# Designing a nanobody against NADH dehydrogenase subunit E

Target, NADH dehydrogenase subunit E: MKKFALGTVMALATVLSAGHASAQTALKDVAHVRDGIIAVGMAYEISEQCDSIRARLFRGYSYLQSLRSHASGLGFSDDEIDAYINDDAEKDRLEGIARAQLVALGAVADDSESYCAVGRAQIAANTRVGWLLR

Starting nanobody, numbered sequentially along its chain: QVQLQESGGGLVQPGGSLRLSCAASGRIPSNHLMSWFRQAPGKEREFVAVAESNGDSAFYADSVQGRFTVSRDDAKNTVYLQMNSLKPEDTAVYYCAITEFGGLFSYRTYWGQGTQVTVSA

The two are predicted to dock like this:
Amino acid sequence: MKKFALGTVMALATVLSAGHASAQTALKDVAHVRDGIIAVGMAYEISEQCDSIRARLFRGYSYLQSLRSHASGLGFSDDEIDAYINDDAEKDRLEGIARAQLVALGAVADDSESYCAVGRAQIAANTRVGWLLR
Amino acid sequence: QVQLQESGGGLVQPGGSLRLSCAASGRIPSNHLMSWFRQAPGKEREFVAVAESNGDSAFYADSVQGRFTVSRDDAKNTVYLQMNSLKPEDTAVYYCAITEFGGLFSYRTYWGQGTQVTVSA
Repeated sequence: MKKFALGTVMALATVLSAGHASAQTALKDVAHVRDGIIAVGMAYEISEQCDSIRARLFRGYSYLQSLRSHASGLGFSDDEIDAYINDDAEKDRLEGIARAQLVALGAVADDSESYCAVGRAQIAANTRVGWLLR
Repeated sequence: QVQLQESGGGLVQPGGSLRLSCAASGRIPSNHLMSWFRQAPGKEREFVAVAESNGDSAFYADSVQGRFTVSRDDAKNTVYLQMNSLKPEDTAVYYCAITEFGGLFSYRTYWGQGTQVTVSA
């Protein structure tokens, strides 16, 4: 898909990696990455619960790759990013956040139409979640 | 689960054309991507083209844009790759893939066994 331009960014990131969050803070605390993953999770859940809404799989895949590029640009290694992506405890935590946000938007457990209504509202508002749906 | 069978590879001269086919069978995800990747000797597997299920969208790697066309026959669960103006650099094993959600935060990809394309003078 998109290639990392990390060679040049890594050299510039040495200057930009002022150690603010990357040296001590785990990747889990990088808001752009966290919030993006949550949005993909919310879109996935809507598509699973609502038969009339489909996830835009290529957009989702490309967006996740862009989040990986963002993490690399902040100085996280491929090993650190892979460890984060494969961390089951973190997956469970982010899943819980995604589901709670869906509930706040009006989703009701075991009510498929409530997810459809949330999905339609997100699409109409062209939110990140809506942008991942059709 | 899902099984992928590529065909259509072979030996062709530079400037020639080939058409690859990939038929999917078994448990096919209702919402999925079908894509082509390739791997040249000593290189990492690289993306070539993708078509979304029941969708009109197709995307291509820059190196093949304008020369390759991906298409689908959804009734046959088959994806095609029309390769025109072939170059020696296109020599590779070409893999078909289906990609679906593997969970909230990941995609799962199923791979075919590959078909060899060789472009040589």

All structures and outcomes here are computed predictions, and none has been tested by experiment.

## The contacts at target Tyr44 and Leu57

Owing to F101G, the complex is predicted to weaken. Binder Phe101, in CDR3, rests against target Tyr44 and Leu57, and with glycine there the nanobody cannot be placed reliably. The ring probably supplies hydrophobic surface that helps seat the loop, so Phe101 stays.

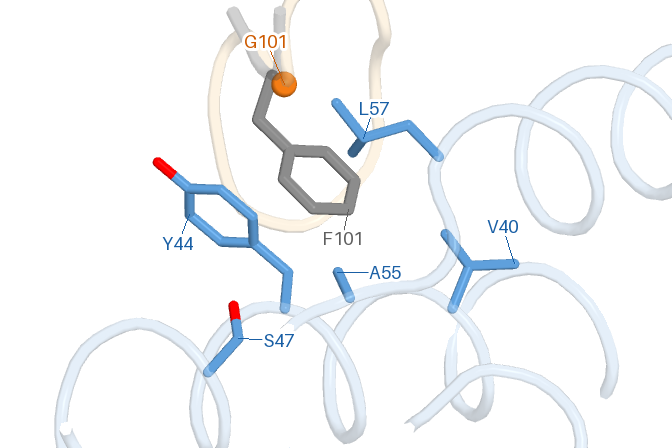
F101G near target Tyr44 and Leu57, with the old side chain in gray, the new residue in orange and the target's residues in blue. Dashes in these pictures mark polar contacts in a single prediction; the text goes by what most predictions agree on, which may be fewer bonds.

Modelling of N31F against the target places it below the best design so far, still the starting sequence. Binder Asn31, in CDR1, touches target Leu57. The phenylalanine variant has no dependable binding position, so its contacts cannot explain the result, although a rigid ring may be too bulky here.

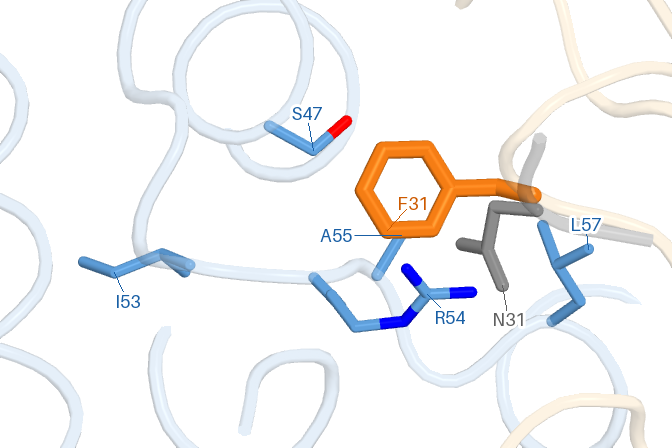
N31F, laid onto the earlier design's pose, near target Arg54, Ala55 and Leu57.

In this binder, N31L greatly boosts predicted binding. Leucine keeps the contact with target Leu57 and also reaches Tyr44, plausibly because a nonpolar side chain suits these two surfaces better than an amide does. CDR2 gains too: binder Glu52 meets target Phe58, and binder Asn54 makes backbone hydrogen bonds with target Arg54 and Ala55. N31L is carried forward.

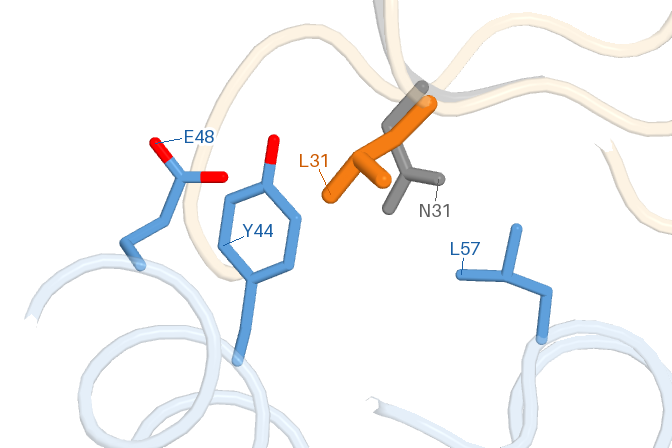
N31L beside target Tyr44, Glu48 and Leu57, with the old binder laid onto the new pose.

## Target Phe58 and the surrounding loops

The short version for L31I + F59V: likely much worse binding. Binder Ile31 retains target Leu57 but loses Tyr44. In CDR2, Val59 still touches target Phe58, as Phe59 did, while Glu52 loses its contact with that ring. Either the altered branching at 31 or the smaller surface at 59 could be responsible, and the pair is dropped.

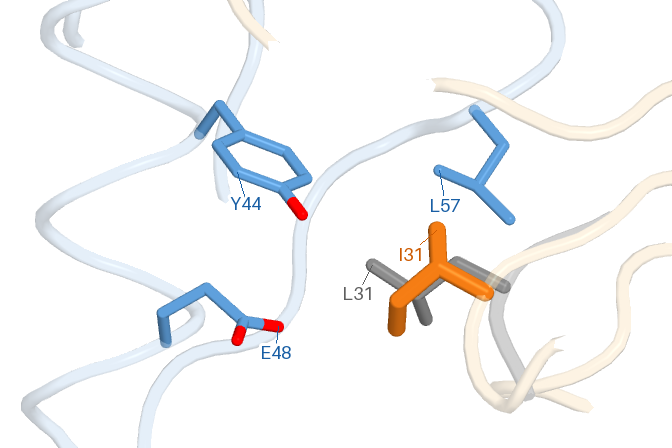
L31I beside target Tyr44, Glu48 and Leu57.

Owing to V50E + F59L, the modelled complex weakens sharply. Both CDR2 positions touch target Phe58 before and after, so the contacts alone do not explain the loss. Placing a carboxylate against a nonpolar ring may be costly, as may giving up an aromatic partner, but this variant cannot separate the two effects.

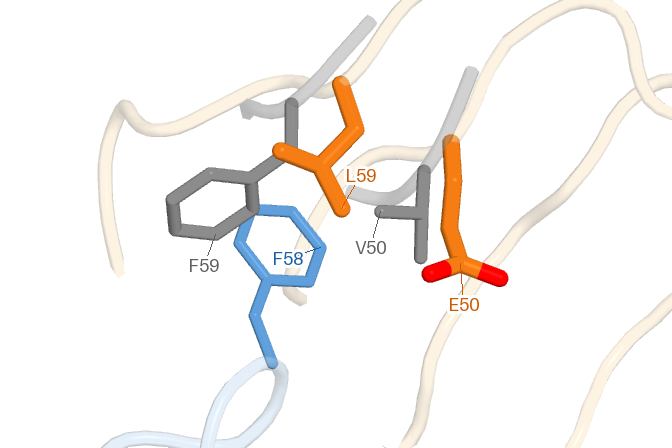
V50E + F59L around target Phe58.

Modelling places N54Y + F105W below the best design so far. Binder Tyr54 keeps its contacts with target Ala55 and Leu57, but lies against Arg54 without the earlier backbone hydrogen bond. In CDR3, Trp105 retains target Ile37 and Lys91 and exchanges Leu94 for Leu64 and Ile85. Binder Glu52 also loses target Phe58. The larger side chains may disturb the fit, though neither can be blamed alone.

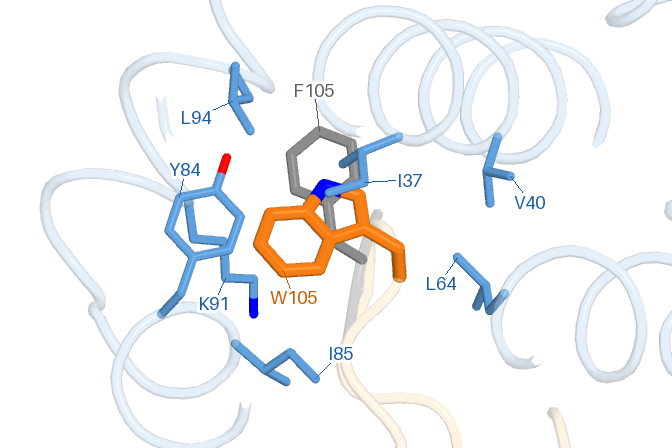
F105W among target Ile37, Leu64, Ile85, Lys91 and Leu94.

In this binder, F59S reduces predicted binding. Serine still touches target Phe58, but a small polar group presumably covers that ring less well than phenylalanine does. Binder Leu31 also loses target Tyr44, suggesting that the effect spreads to CDR1. Phe59 stays.

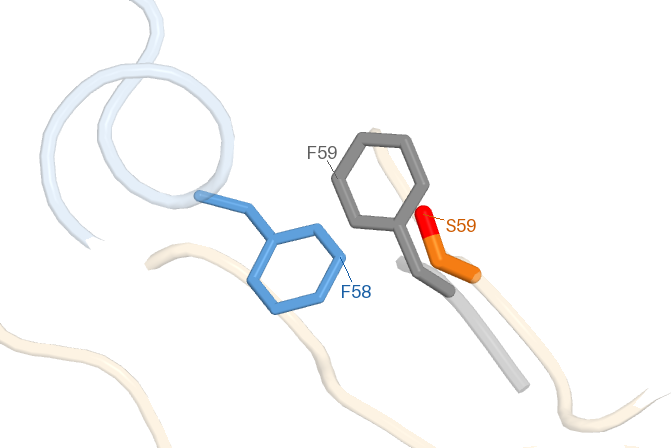
F59S next to target Phe58.

## The CDR3 and CDR1 sides of the interface

The short version for S106I: likely no real change in binding. Binder Ser106, in CDR3, only grazes target Lys91, whereas isoleucine lies against both Lys91 and Ile85. Phe47 of the binder's framework also meets target Phe58. The added contacts bring no clear benefit, and the mutation is not kept.

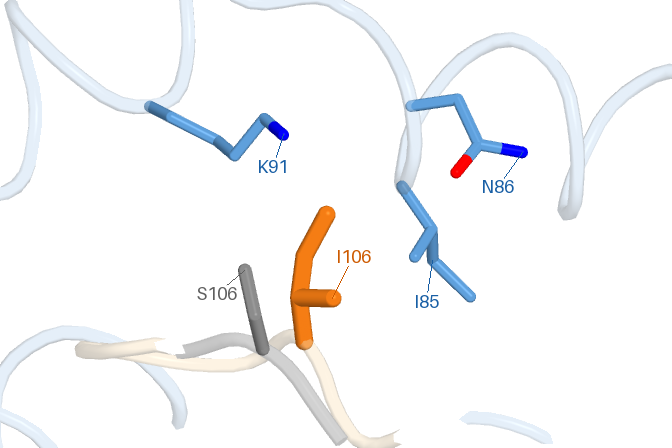
S106I near target Ile85, Asn86 and Lys91.

Owing to L31Q, the complex is expected to weaken greatly. Glutamine forms hydrogen bonds with target Ser47 and Glu48, giving up leucine's contacts with Tyr44 and Leu57. Binder Asn54 loses target Ala55 and Leu57, and binder Glu52 loses target Phe58. The new hydrogen bonds, which must compete with water, apparently cannot repay the lost packing.

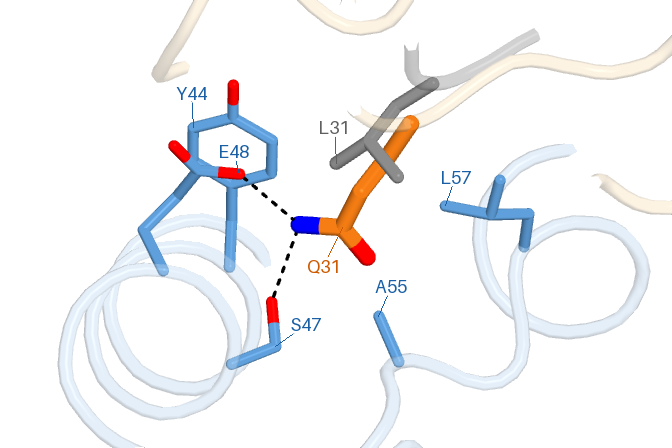
L31Q among target Tyr44, Ser47, Glu48 and Leu57.

Modelling of L31S puts it below the best design so far. Serine touches target Leu57 but no longer reaches Tyr44, and a new hydrogen bond from binder Asn54 to target Arg134 does not make up the difference. Taken together, the variants at 31 suggest a need for both nonpolar character and the shape to span two target residues. Leu31 stays.

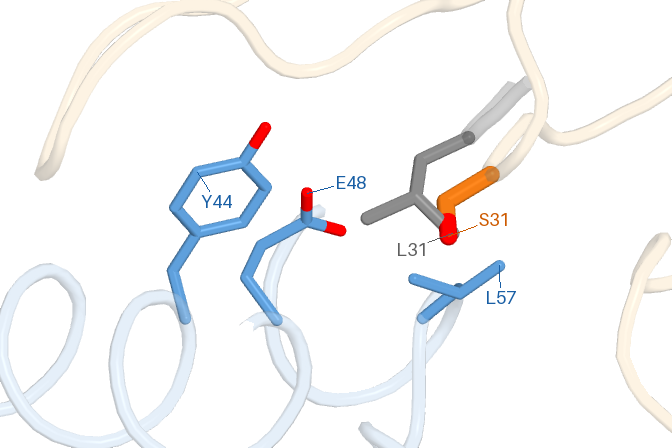
L31S beside target Tyr44, Glu48 and Leu57.

In this binder, L104A does not appreciably alter predicted binding. Leu104, in CDR3, lies against the target's helices at Gly41, Tyr44 and Glu95. Alanine keeps the first two contacts, so a methyl group seems sufficient in this setting. With nothing gained, leucine is retained.

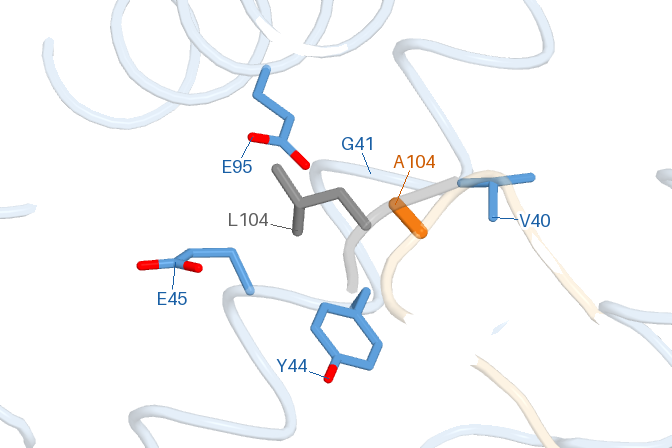
L104A near target Gly41, Tyr44 and Glu95.

The short version for F105G: likely little change in binding. Binder Phe105 sits against target Ile37, Lys91 and Leu94, whereas glycine merely brushes Ile37, Leu64 and Ile85. The neighboring binder Leu104 leaves target Gly41 and picks up Ile37 and Lys91, which may compensate for the missing ring. The mutation is not adopted.

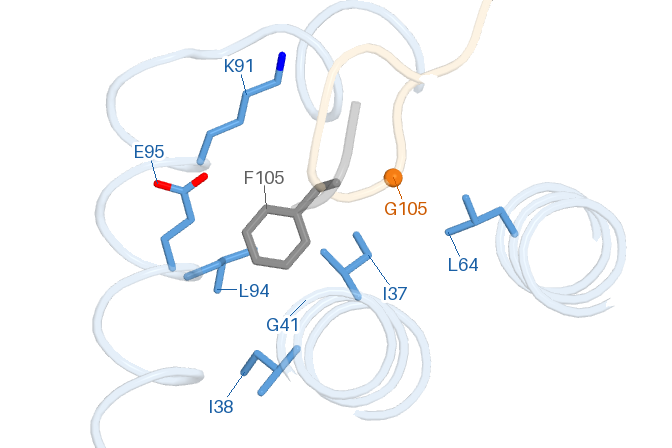
F105G among target Ile37, Leu64, Lys91 and Leu94.

## CDR2 and the polar rim

Owing to F59G, the predicted complex weakens markedly. Binder Phe59 lies against target Phe58, which glycine hardly reaches. Binder Phe47 contacts the target ring but evidently cannot stand in. Glycine fares worse than serine did, consistent with a need for side-chain surface here, though added backbone flexibility could also contribute.

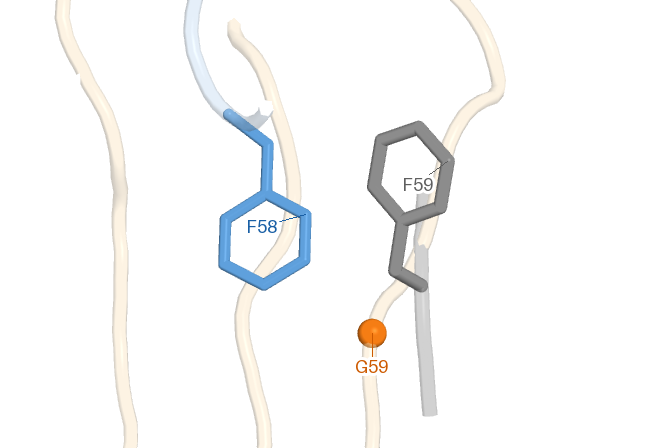
F59G next to target Phe58.

Modelling places S30R + G55S above the best design so far. Binder Ser30, in CDR1, has no stable partner, while the long, positive arginine forms a salt bridge with target Glu48. In CDR2, Gly55 only skims target Arg54, while serine makes a hydrogen bond to target Arg134. Binder Phe47 also meets target Phe58.

Unlike Gln31, these residues add polar interactions without giving up a hydrophobic contact, which may explain the gain. Their separate contributions are unknown, and both are carried forward with N31L.

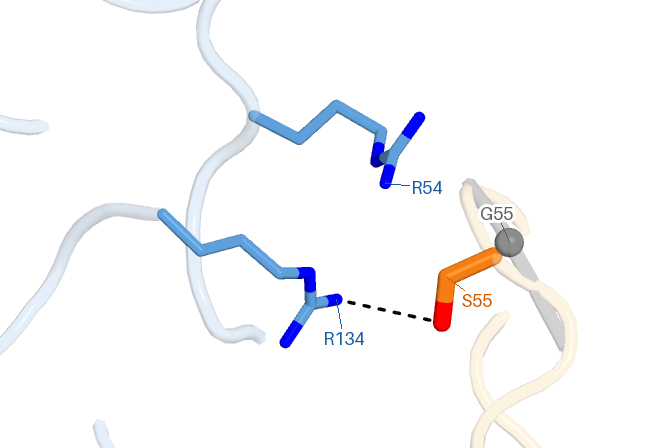
G55S near target Arg54 and Arg134.

## CDR3 against the target's helices

In this updated binder, F105G again leaves predicted binding about the same. The ring's contacts with target Ile37, Lys91 and Leu94 give way to faint ones with Ile37, Val40 and Leu64. Binder Leu104 once more trades target Gly41 for Lys91, supporting the idea that the loop can adjust to the vacancy. Phe105 is retained.

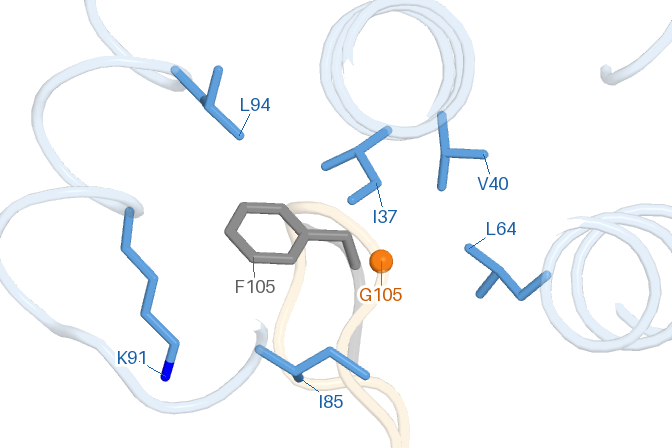
F105G among target Ile37, Val40, Leu64, Lys91 and Leu94.

The short version for G102Y: likely better binding. Both glycine and tyrosine at this CDR3 position make only glancing contact with target Lys91, so direct contact does not explain the gain. However, binder Leu104 gains a backbone hydrogen bond with target Glu95 and a contact with Arg99, and binder Phe105 reaches target Val40. Replacing a flexible glycine may favor a loop shape that presents these neighbors better. G102Y is carried forward.

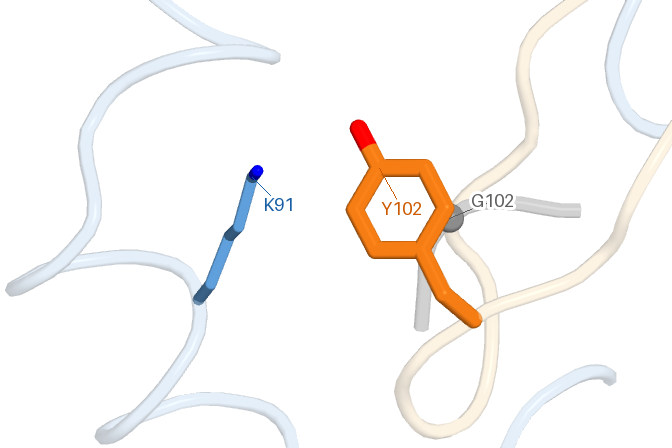
G102Y near target Lys91.

Owing to L104V, the complex is predicted to weaken. Valine keeps target Gly41 and Glu95 but loses Arg99 and the backbone hydrogen bond. Binder Phe105 also loses target Val40 and Glu95 while picking up Ile85. Because alanine was tolerated earlier, size alone is an unlikely explanation. Valine's branching next to the backbone may distort the loop, or leucine may matter more once Tyr102 is present. Leu104 stays.

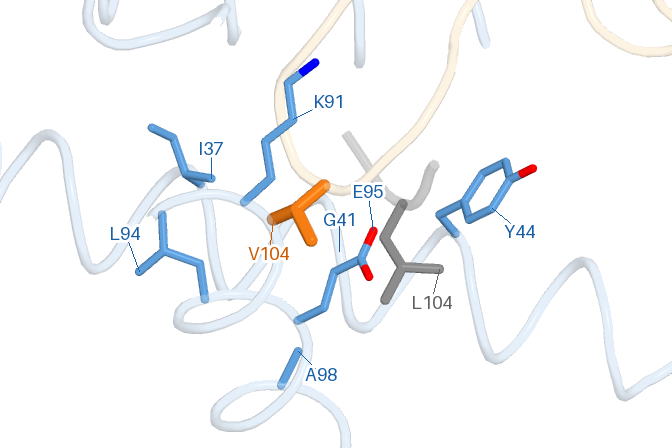
L104V near target Gly41, Tyr44, Glu95 and Ala98.

## What the target asks of a binder

The best design overall carries S30R + N31L + G55S + G102Y. Its interface is modelled with confidence, and it is predicted to bind far better than the starting nanobody.

Final sequence: QVQLQESGGGLVQPGGSLRLSCAASGRIPRLHLMSWFRQAPGKEREFVAVAESNSDSAFYADSVQGRFTVSRDDAKNTVYLQMNSLKPEDTAVYYCAITEFYGLFSYRTYWGQGTQVTVSA

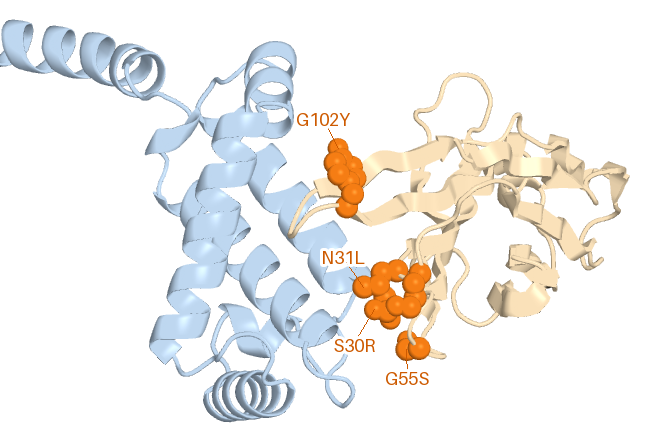
The whole final complex, with the target in pale blue, the binder in pale orange and the side chains that differ from the start as orange spheres.

The predictions favor a hydrophobic center built on target Tyr44, Leu57 and Phe58. Leucine at binder position 31 spans the first two, phenylalanine at 101 adds cover on Leu57, and phenylalanine at 59 meets Phe58 alongside binder Leu33, Phe47 and Val50.

Around that center, they favor polar partners. Binder Glu52 and Asn54 form hydrogen bonds to the target loop's backbone, while Arg30 and Ser55, tested only together, offer a positive charge to target Glu48 and a hydrogen bond to Arg134. In CDR3, they favor tyrosine over glycine at 102, with leucine at 104 against the helices. Binder positions 105 and 106 appear more forgiving.

The predictions argue against a polar or aromatic residue at binder position 31, a small residue at 59, glycine at 101 and valine at 104. Glutamate at 50 is also suspect, though it was tried only in a pair. Above all, they favor keeping the packing on target Tyr44, Leu57 and Phe58 intact and adding polar contacts where none of it is sacrificed.